# Reviewing a nanobody against a carboxypeptidase regulatory-like domain

The chemical problem at this site is a mixed surface: strands that expose aromatic and aliphatic side chains among charged ones, bordered by loops that are just as varied. A binder has to cover the nonpolar parts without stranding polar groups away from water. The target is a carboxypeptidase regulatory-like domain-containing protein from the PVC group of bacteria.

Target sequence: MINRNLLLAVSFVIATGCSSSGPEPSHLSGKVTFKGQPVPAGYISFEPDLTVGGQIKVLQIKDGVFDSAKEVPSPESEPGLRPGTYQIRIAGFDGKRIPFFGQGKQIFNELEDTYTVPAGQSTHDFVVPESAGENVKIQRTADT

Starting nanobody: EVQLVESGGGLVQAGGSLRLSCVASGITIENNLLAWYRQPPGNERDWVATIVGGMKYYADSVKGRFTVSRDNAKNTLYLQMNSLEPEDTATYYCWDYEFNIWGQGTLVTVSS

In silico complex, binder last:
């Protein structure tokens, strides 16, 4: 396998030519809350296990909402989540930044969990435990 | 003016190491989703690594050899490249998802 990423991109384009090609992606959406409040800004990553395969998917959290139809674009991955088991990580920020300052300050230690995405359309809410807000480790230089 | 500027590329022998830097100006990259891509000669741009918060992800071809990191105080994204191979030869680009901005690239050449 020579140009693995390029071959995936080409096959991906062909595979997404119509809804009858390959397995249909799941549509997962939901809310992310911390201390009973919507997480203002953040990311949720879905790292597929071996049975799902493929590249990591990253979804943006905006005003406490994520939607797999609005994933962060990646040229080497096919769009959408496939059904199956993922290792997930959730990062959340306070969103209180002036223009040009991105997402704001980290409000909890990253949540790590496992989630099995069902086939078809579904919703799931993630609740970040209050304990994740204790002793928040600020990202540091090069190695954290 | 908003820009990302890569540096640290050069000629290195196989088995060697390089550290690339991507300095942002006009924006703050803290907690943004940032990525490194590379374009080998005559090929399309390939994903290399992504950092968002403390989450770091790597293409299979570089896992265990490359490390992405960020220094928020210097507004700089890094790529530490170890055990370099001739197939790592490419122009390396940094990308900020939040602002959809690319750097101009820095060339890495790995000789056998």
């Amino acid at each position: 396998m020579i140009n693995r990423n390029l071959l995936l991109a080409v096959s991906f384009v062909i595979a997404t030519g119509c809804s009858s090609s390959g397995p249909e992606p799941s549509h997962l959406s939901g809310k992310v809350t911390f201390k009973g409040q919507p997480v203002p800004a953040g990311y949720i990553s879905f790292e597929p296990d071996l049975t799902v395969g493929g590249q990591i998917k990253v979804l943006q959290i905006k005003d406490g909402v994520f939607d797999s139809a609005k994933e962060v674009p990646s040229p080497e991955s096919e769009p959408g989540l496939r059904p199956g088991t993922y290792q997930i990580r959730i990062a959340g920020f306070d969103g209180k930044r002036i223009p040009f300052f991105g997402q704001g300050k980290q409000i909890f230690n990253e949540l790590e969990d496992t989630y099995t995405v069902p086939a078809g359309q579904s919703t799931h809410d993630f609740v970040v435990p209050e304990s994740a807000g204790e002793n928040v480790k600020i990202q540091r230089t090069a190695d954290t | 003016e908003v820009q990302l500027v890569e540096s640290g590329g050069g000629l290195v022998q196989a088995g060697g190491s390089l550290r690339l830097s991507c300095v942002a100006s006009g924006i703050t990259i803290e907690n943004n989703l940032l990525a490194w891509y590379r374009q080998p000669p005559g090929n399309e741009r390939d994903w290399v690594a992504t950092i968002v918060g403390g989450m770091k992800y790597y293409a299979d071809s570089v896992k265990g050899r490359f490390t992405v990191s960020r220094d928020n105080a210097k507004n700089t994204l890094y790529l530490q490249m170890n055990s370099l191979e001739p197939e790592d030869t490419a122009t390396y680009y940094c990308w900020d998802y939040e602002f959809n901005i690319w750097g101009q690239g820095t060339l890495v050449t790995v000789s056998s």

Numbering runs sequentially along each chain and follows no antibody scheme. All structures and outcomes here are computed, and none has been confirmed by experiment.

## 1. N31→I

Binder N31, in CDR1, rests on target F93 and hydrogen-bonds to the backbone of G104. With isoleucine, predicted engagement of the target wanes sharply. No reliable pose emerges, so contacts cannot explain the loss, and the starting design stays.

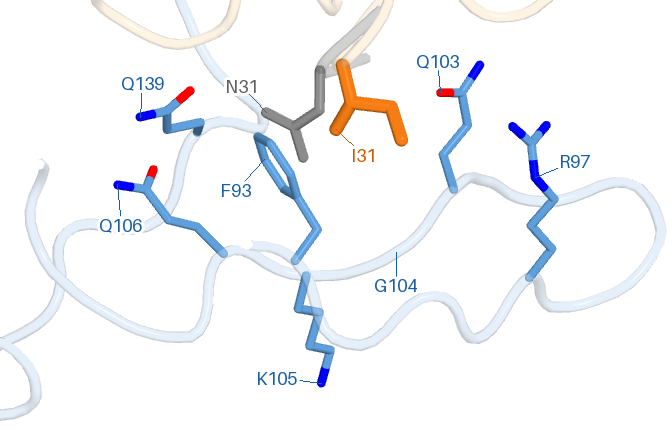
N31→I near target F93 and G104, with the old side chain gray, the new one orange and target residues blue. Dashes in these pictures mark polar contacts in a single prediction; the text counts only contacts that most of the models share.

## 2. L33→M + M55→E

Binder L33 (CDR1) lies against target Y43, V58 and V72, and binder M55 (CDR2) against target R89 and E110. The computed effect on binding is strongly unfavorable, with no dependable pose. Glutamate may be repelled by E110, but neither mutation is tested alone.

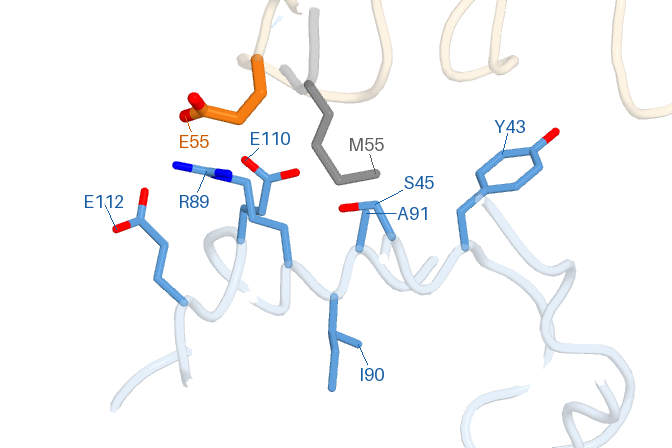
M55→E beside target R89, A91 and E110.

## 3. G54→N + Y57→L

In CDR2, the G54 backbone hydrogen-bonds to target R89 and E110, while Y57 bonds to target S45 and touches I56. This form of the binder is predicted to grip more tightly and becomes the best design so far.

N54 now hydrogen-bonds to target Q139, L57 keeps the I56 contact, and binder K56 gains a salt bridge to target D143. The new polar links may outweigh those lost, though the credit cannot be divided between the mutations.

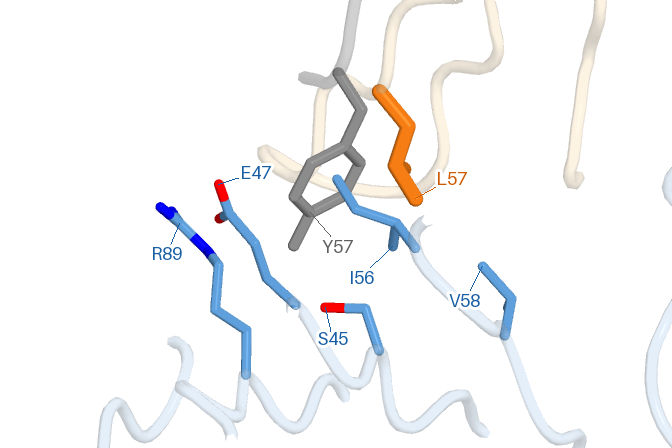
Y57→L beside target S45, I56 and V58.

## 4. G53→D

Binder G53, in CDR2, makes no consistent target contact. With aspartate, modelled affinity is lower than for the best design so far. D53 touches target A91 and hydrogen-bonds to Q106, but sits near E110. The loop may need glycine's small size or flexibility, with charge repulsion a possible added cost.

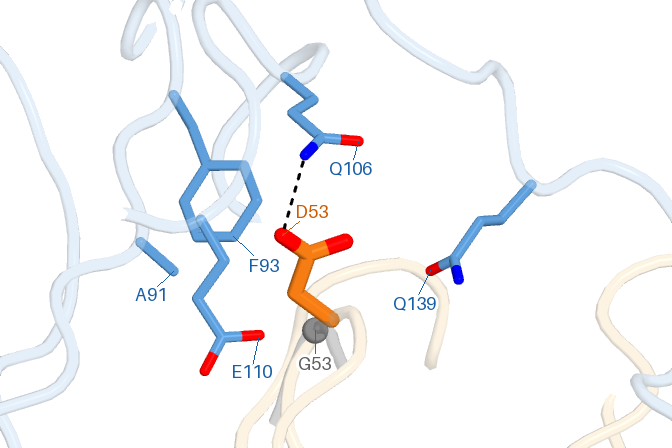
G53→D among target A91, Q106 and E110.

## 5. N31→Q + V52→S

Binder N31 meets target F93 and G104, and V52 in CDR2 leans on target Y43. Predicted engagement falls steeply, and the complex cannot be placed with confidence. Serine plausibly removes nonpolar cover from Y43, although the longer glutamine could also be responsible.

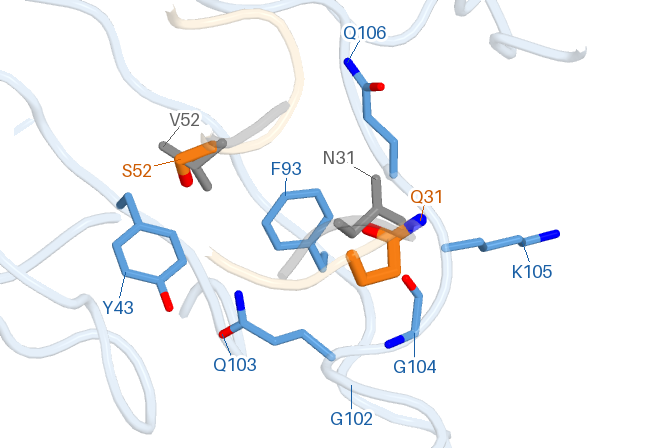
N31→Q + V52→S laid onto the earlier design's pose, near target Y43, F93 and G104.

## 6. L33→E + L57→F

Binder L33 covers target Y43 and V72, and L57 touches target I56. The expected effect on binding is strongly unfavorable, and no credible pose results. Burying a carboxylate on a nonpolar patch is a likely cost, and phenylalanine's share is unknown.

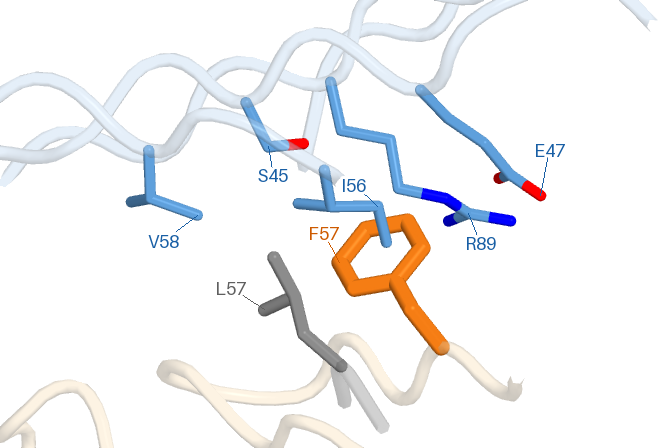
L57→F near target S45, I56 and V58.

## 7. N31→E + N54→H

Binder N31 touches target F93 and bonds to G104, while N54 bonds to target Q139. The modelled grip is about as tight as before, so the mutations are not kept.

Both hydrogen bonds disappear, but E31 stays on F93, H54 lies against target K137 and Q139, and binder W95 reaches target P73. Added packing may offset the lost bonds.

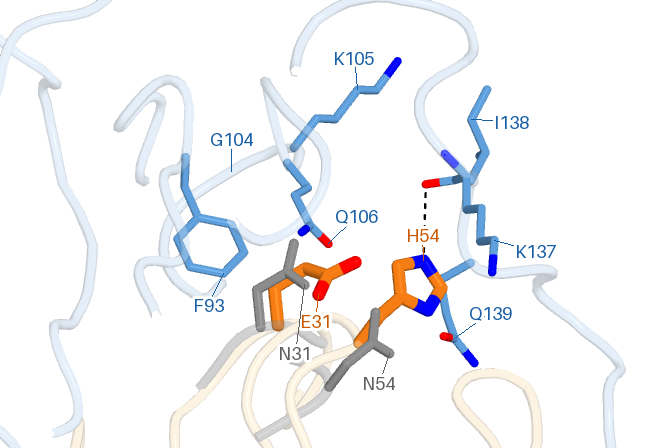
N31→E + N54→H with target F93, K137 and Q139.

## 8. M55→Y + Y97→W

Binder M55 contacts target R89, A91 and E110. In CDR3, Y97 touches target Y43, V72 and P73 and hydrogen-bonds to Q60. Predicted affinity is far lower than for the best design so far.

Y55 trades A91 for target S45, W97 loses Y43 and the Q60 bond, and binder E98 loses its bond to Y43. The larger rings probably disturb the fit around that tyrosine.

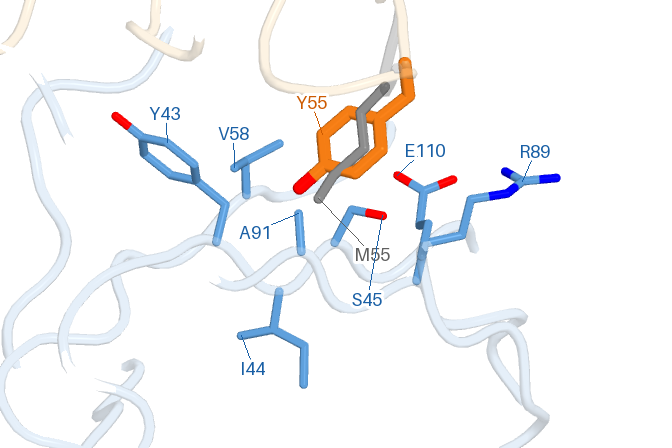
M55→Y near target S45, R89 and E110.

## 9. L57→M

Binder L57 rests on target I56. With methionine, computed engagement persists essentially unchanged, and leucine stays. M57 also reaches target V58, and binder F99 gains target G102. Either aliphatic side chain seems to suit this nonpolar spot.

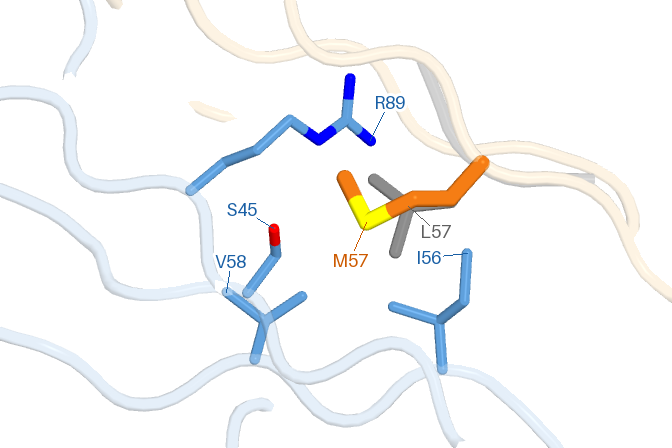
L57→M beside target I56 and V58.

## 10. L33→R

Binder L33 sits on target Y43 and V72. The predicted effect of arginine on binding is unfavorable. R33 keeps Y43 and bonds to the backbone of target V58, but leaves V72, and binder Y97 slips off Y43. The new bond apparently does not repay the disrupted packing.

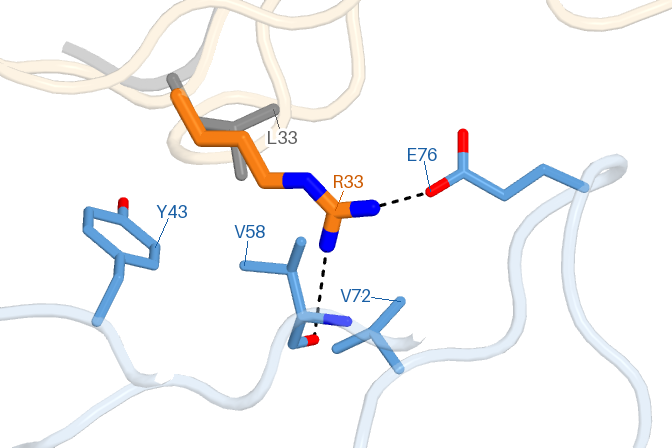
L33→R among target Y43, V58 and V72.

## 11. L33→D

Aspartate replaces the same binder leucine over target Y43 and V72. This form is expected to grip far less tightly, and it has no trustworthy pose. A short, charged side chain probably pays to shed water while covering little of the patch.

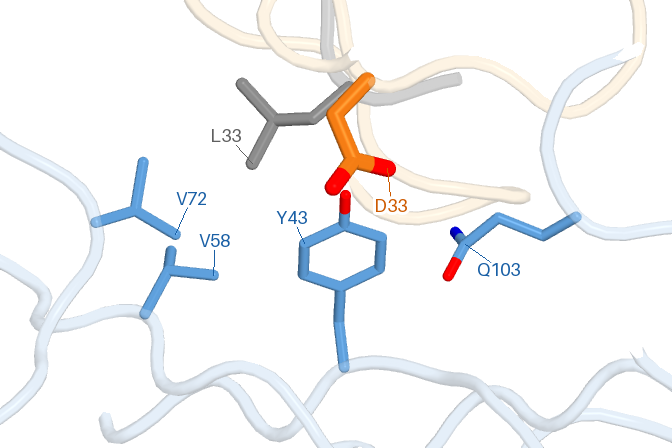
L33→D laid onto the earlier design's pose, near target Y43, V58 and V72.

## 12. N31→K + N54→G

Binder N31 contacts target F93 and G104, and N54 bonds to target Q139. Modelled affinity is far below that of the best design so far.

K31 keeps F93, loses the G104 bond and touches target K105, while G54 resumes its original backbone bonds. Neighboring lysines may repel, and losing the Q139 contact may also matter.

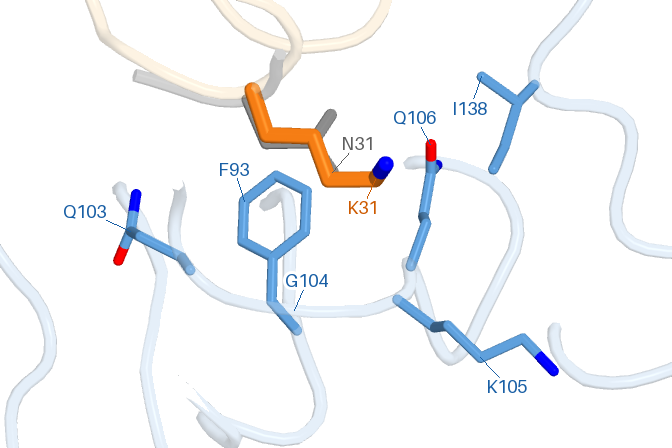
N31→K near target F93, G104 and K105.

## 13. G53→F + E98→L

Binder G53 has no stable partner, while E98 in CDR3 hydrogen-bonds to target Y43 and touches Q103. Predicted engagement wanes.

F53 reaches target A91, F93, Q106 and E110, but binder M55 loses target R89 and its backbone bond to E110. L98 touches target G102 and cannot bond to Y43. Either crowding in CDR2 or that missing bond could explain the decline.

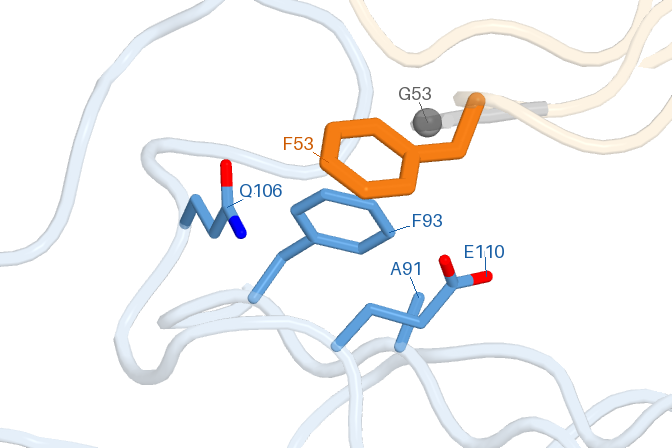
G53→F among target A91, F93, Q106 and E110.

## 14. N32→Q + M55→V

Binder N32, in CDR1, only grazes target G102 and Q103, whereas M55 spans target R89, A91 and E110. The computed effect on binding is unfavorable.

Q32 remains peripheral, V55 moves to target I56 and V58, and binder Y97 loses target Y43 and V72. Valine may be too short to take methionine's place, though its effect is not isolated.

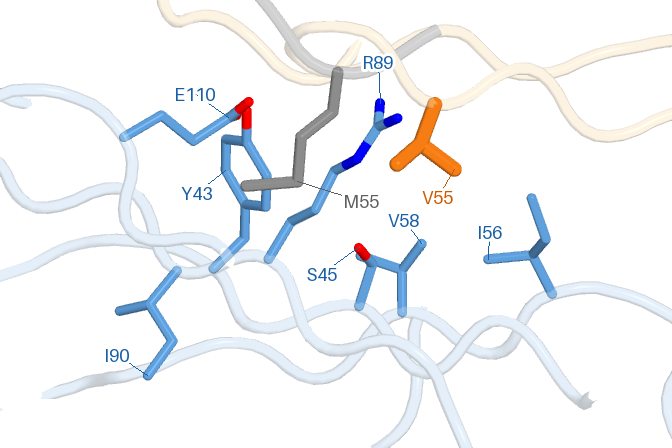
M55→V near target I56, V58, R89 and E110.

## 15. L57→T + F99→L

Binder L57 touches target I56, and F99 in CDR3 lies against target F100. The predicted grip loosens.

T57 merely brushes target Q55 and I56, and L99 finds no lasting contact. The pose shifts, and binder K56 loses its salt bridge. Both smaller side chains probably give up useful nonpolar packing.

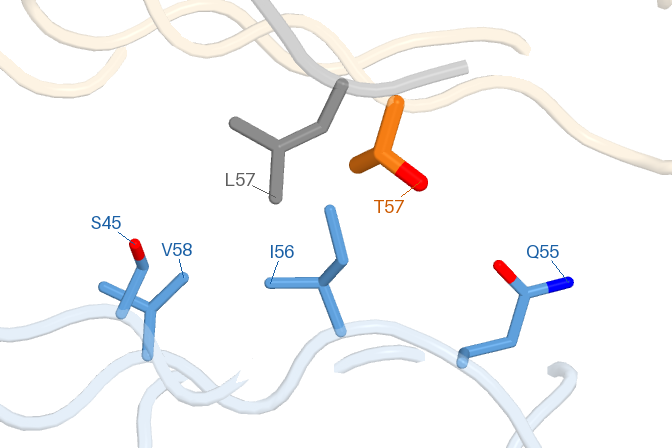
L57→T beside target Q55 and I56.

## 16. N31→I + V52→I

Binder N31 meets target F93 and G104, and V52 touches target Y43. Predicted affinity is higher, making this the best design so far.

I31 contacts target F93, Q103 and G104, and I52 bridges Y43 and F93. Shared nonpolar cover of F93 may outweigh the hydrogen bonds lost at binder positions 28, 31 and 55. N31→I alone fares far worse in design 1, so context appears to matter, but positions 52, 54 and 57 all differ between the two designs.

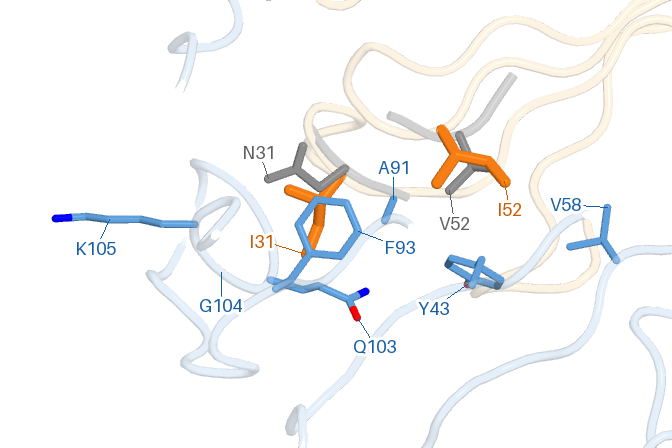
N31→I + V52→I with target Y43, F93 and G104.

## 17. E98→D

Binder E98 hydrogen-bonds to target Y43 and touches Q103. With aspartate, modelled engagement intensifies, and the mutation is kept.

D98 retains the Y43 bond and adds a salt bridge to target R97, which also gains a hydrogen bond from binder N32. The shorter side chain seems to position its carboxylate to serve both partners.

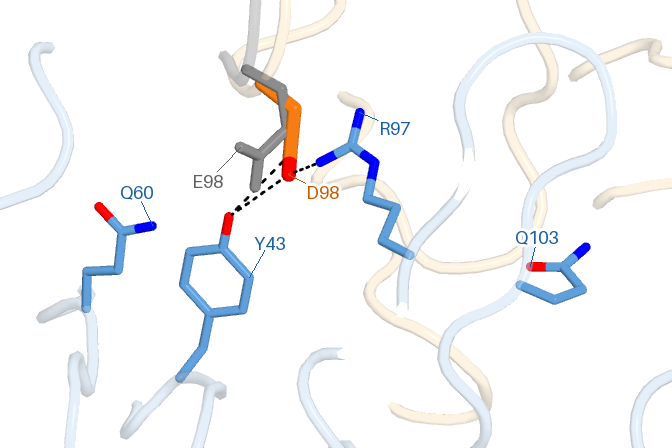
E98→D near target Y43 and R97.

## What this target wants

Design 17 is the best overall, with far better predicted binding than the start and a confidently modelled interface. It carries N31→I + V52→I + G54→N + Y57→L + E98→D.

Final sequence: EVQLVESGGGLVQAGGSLRLSCVASGITIEINLLAWYRQPPGNERDWVATIIGNMKLYADSVKGRFTVSRDNAKNTLYLQMNSLEPEDTATYYCWDYDFNIWGQGTLVTVSS

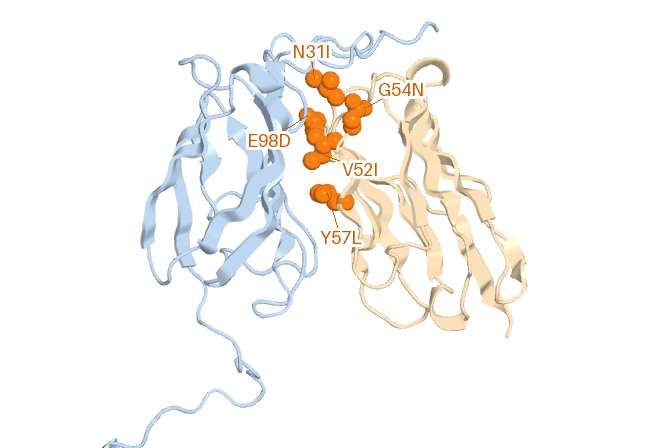
The final complex, with the target pale blue, the binder pale orange and side chains that differ from the start as orange spheres.

The predictions favor nonpolar cover over target Y43, V72 and F93, supplied by binder L33, Y97 and the I31 and I52 pair. Specific polar links accompany it: binder Y97 to target Q60, and a short acid at binder position 98 to target Y43 and R97.

In CDR2, they favor glycine at 53, flexible methionine at 55 against target R89, A91 and E110, and leucine or methionine at 57 against target I56. The case for binder N54 is weaker, since it is never changed alone and has no steady contact in the final model.

They argue most directly against charge at binder position 33 and aspartate at 53. Paired mutations also caution against larger rings at 53, 55 and 97, lysine at 31, and smaller side chains at 52, 55, 57 and 99.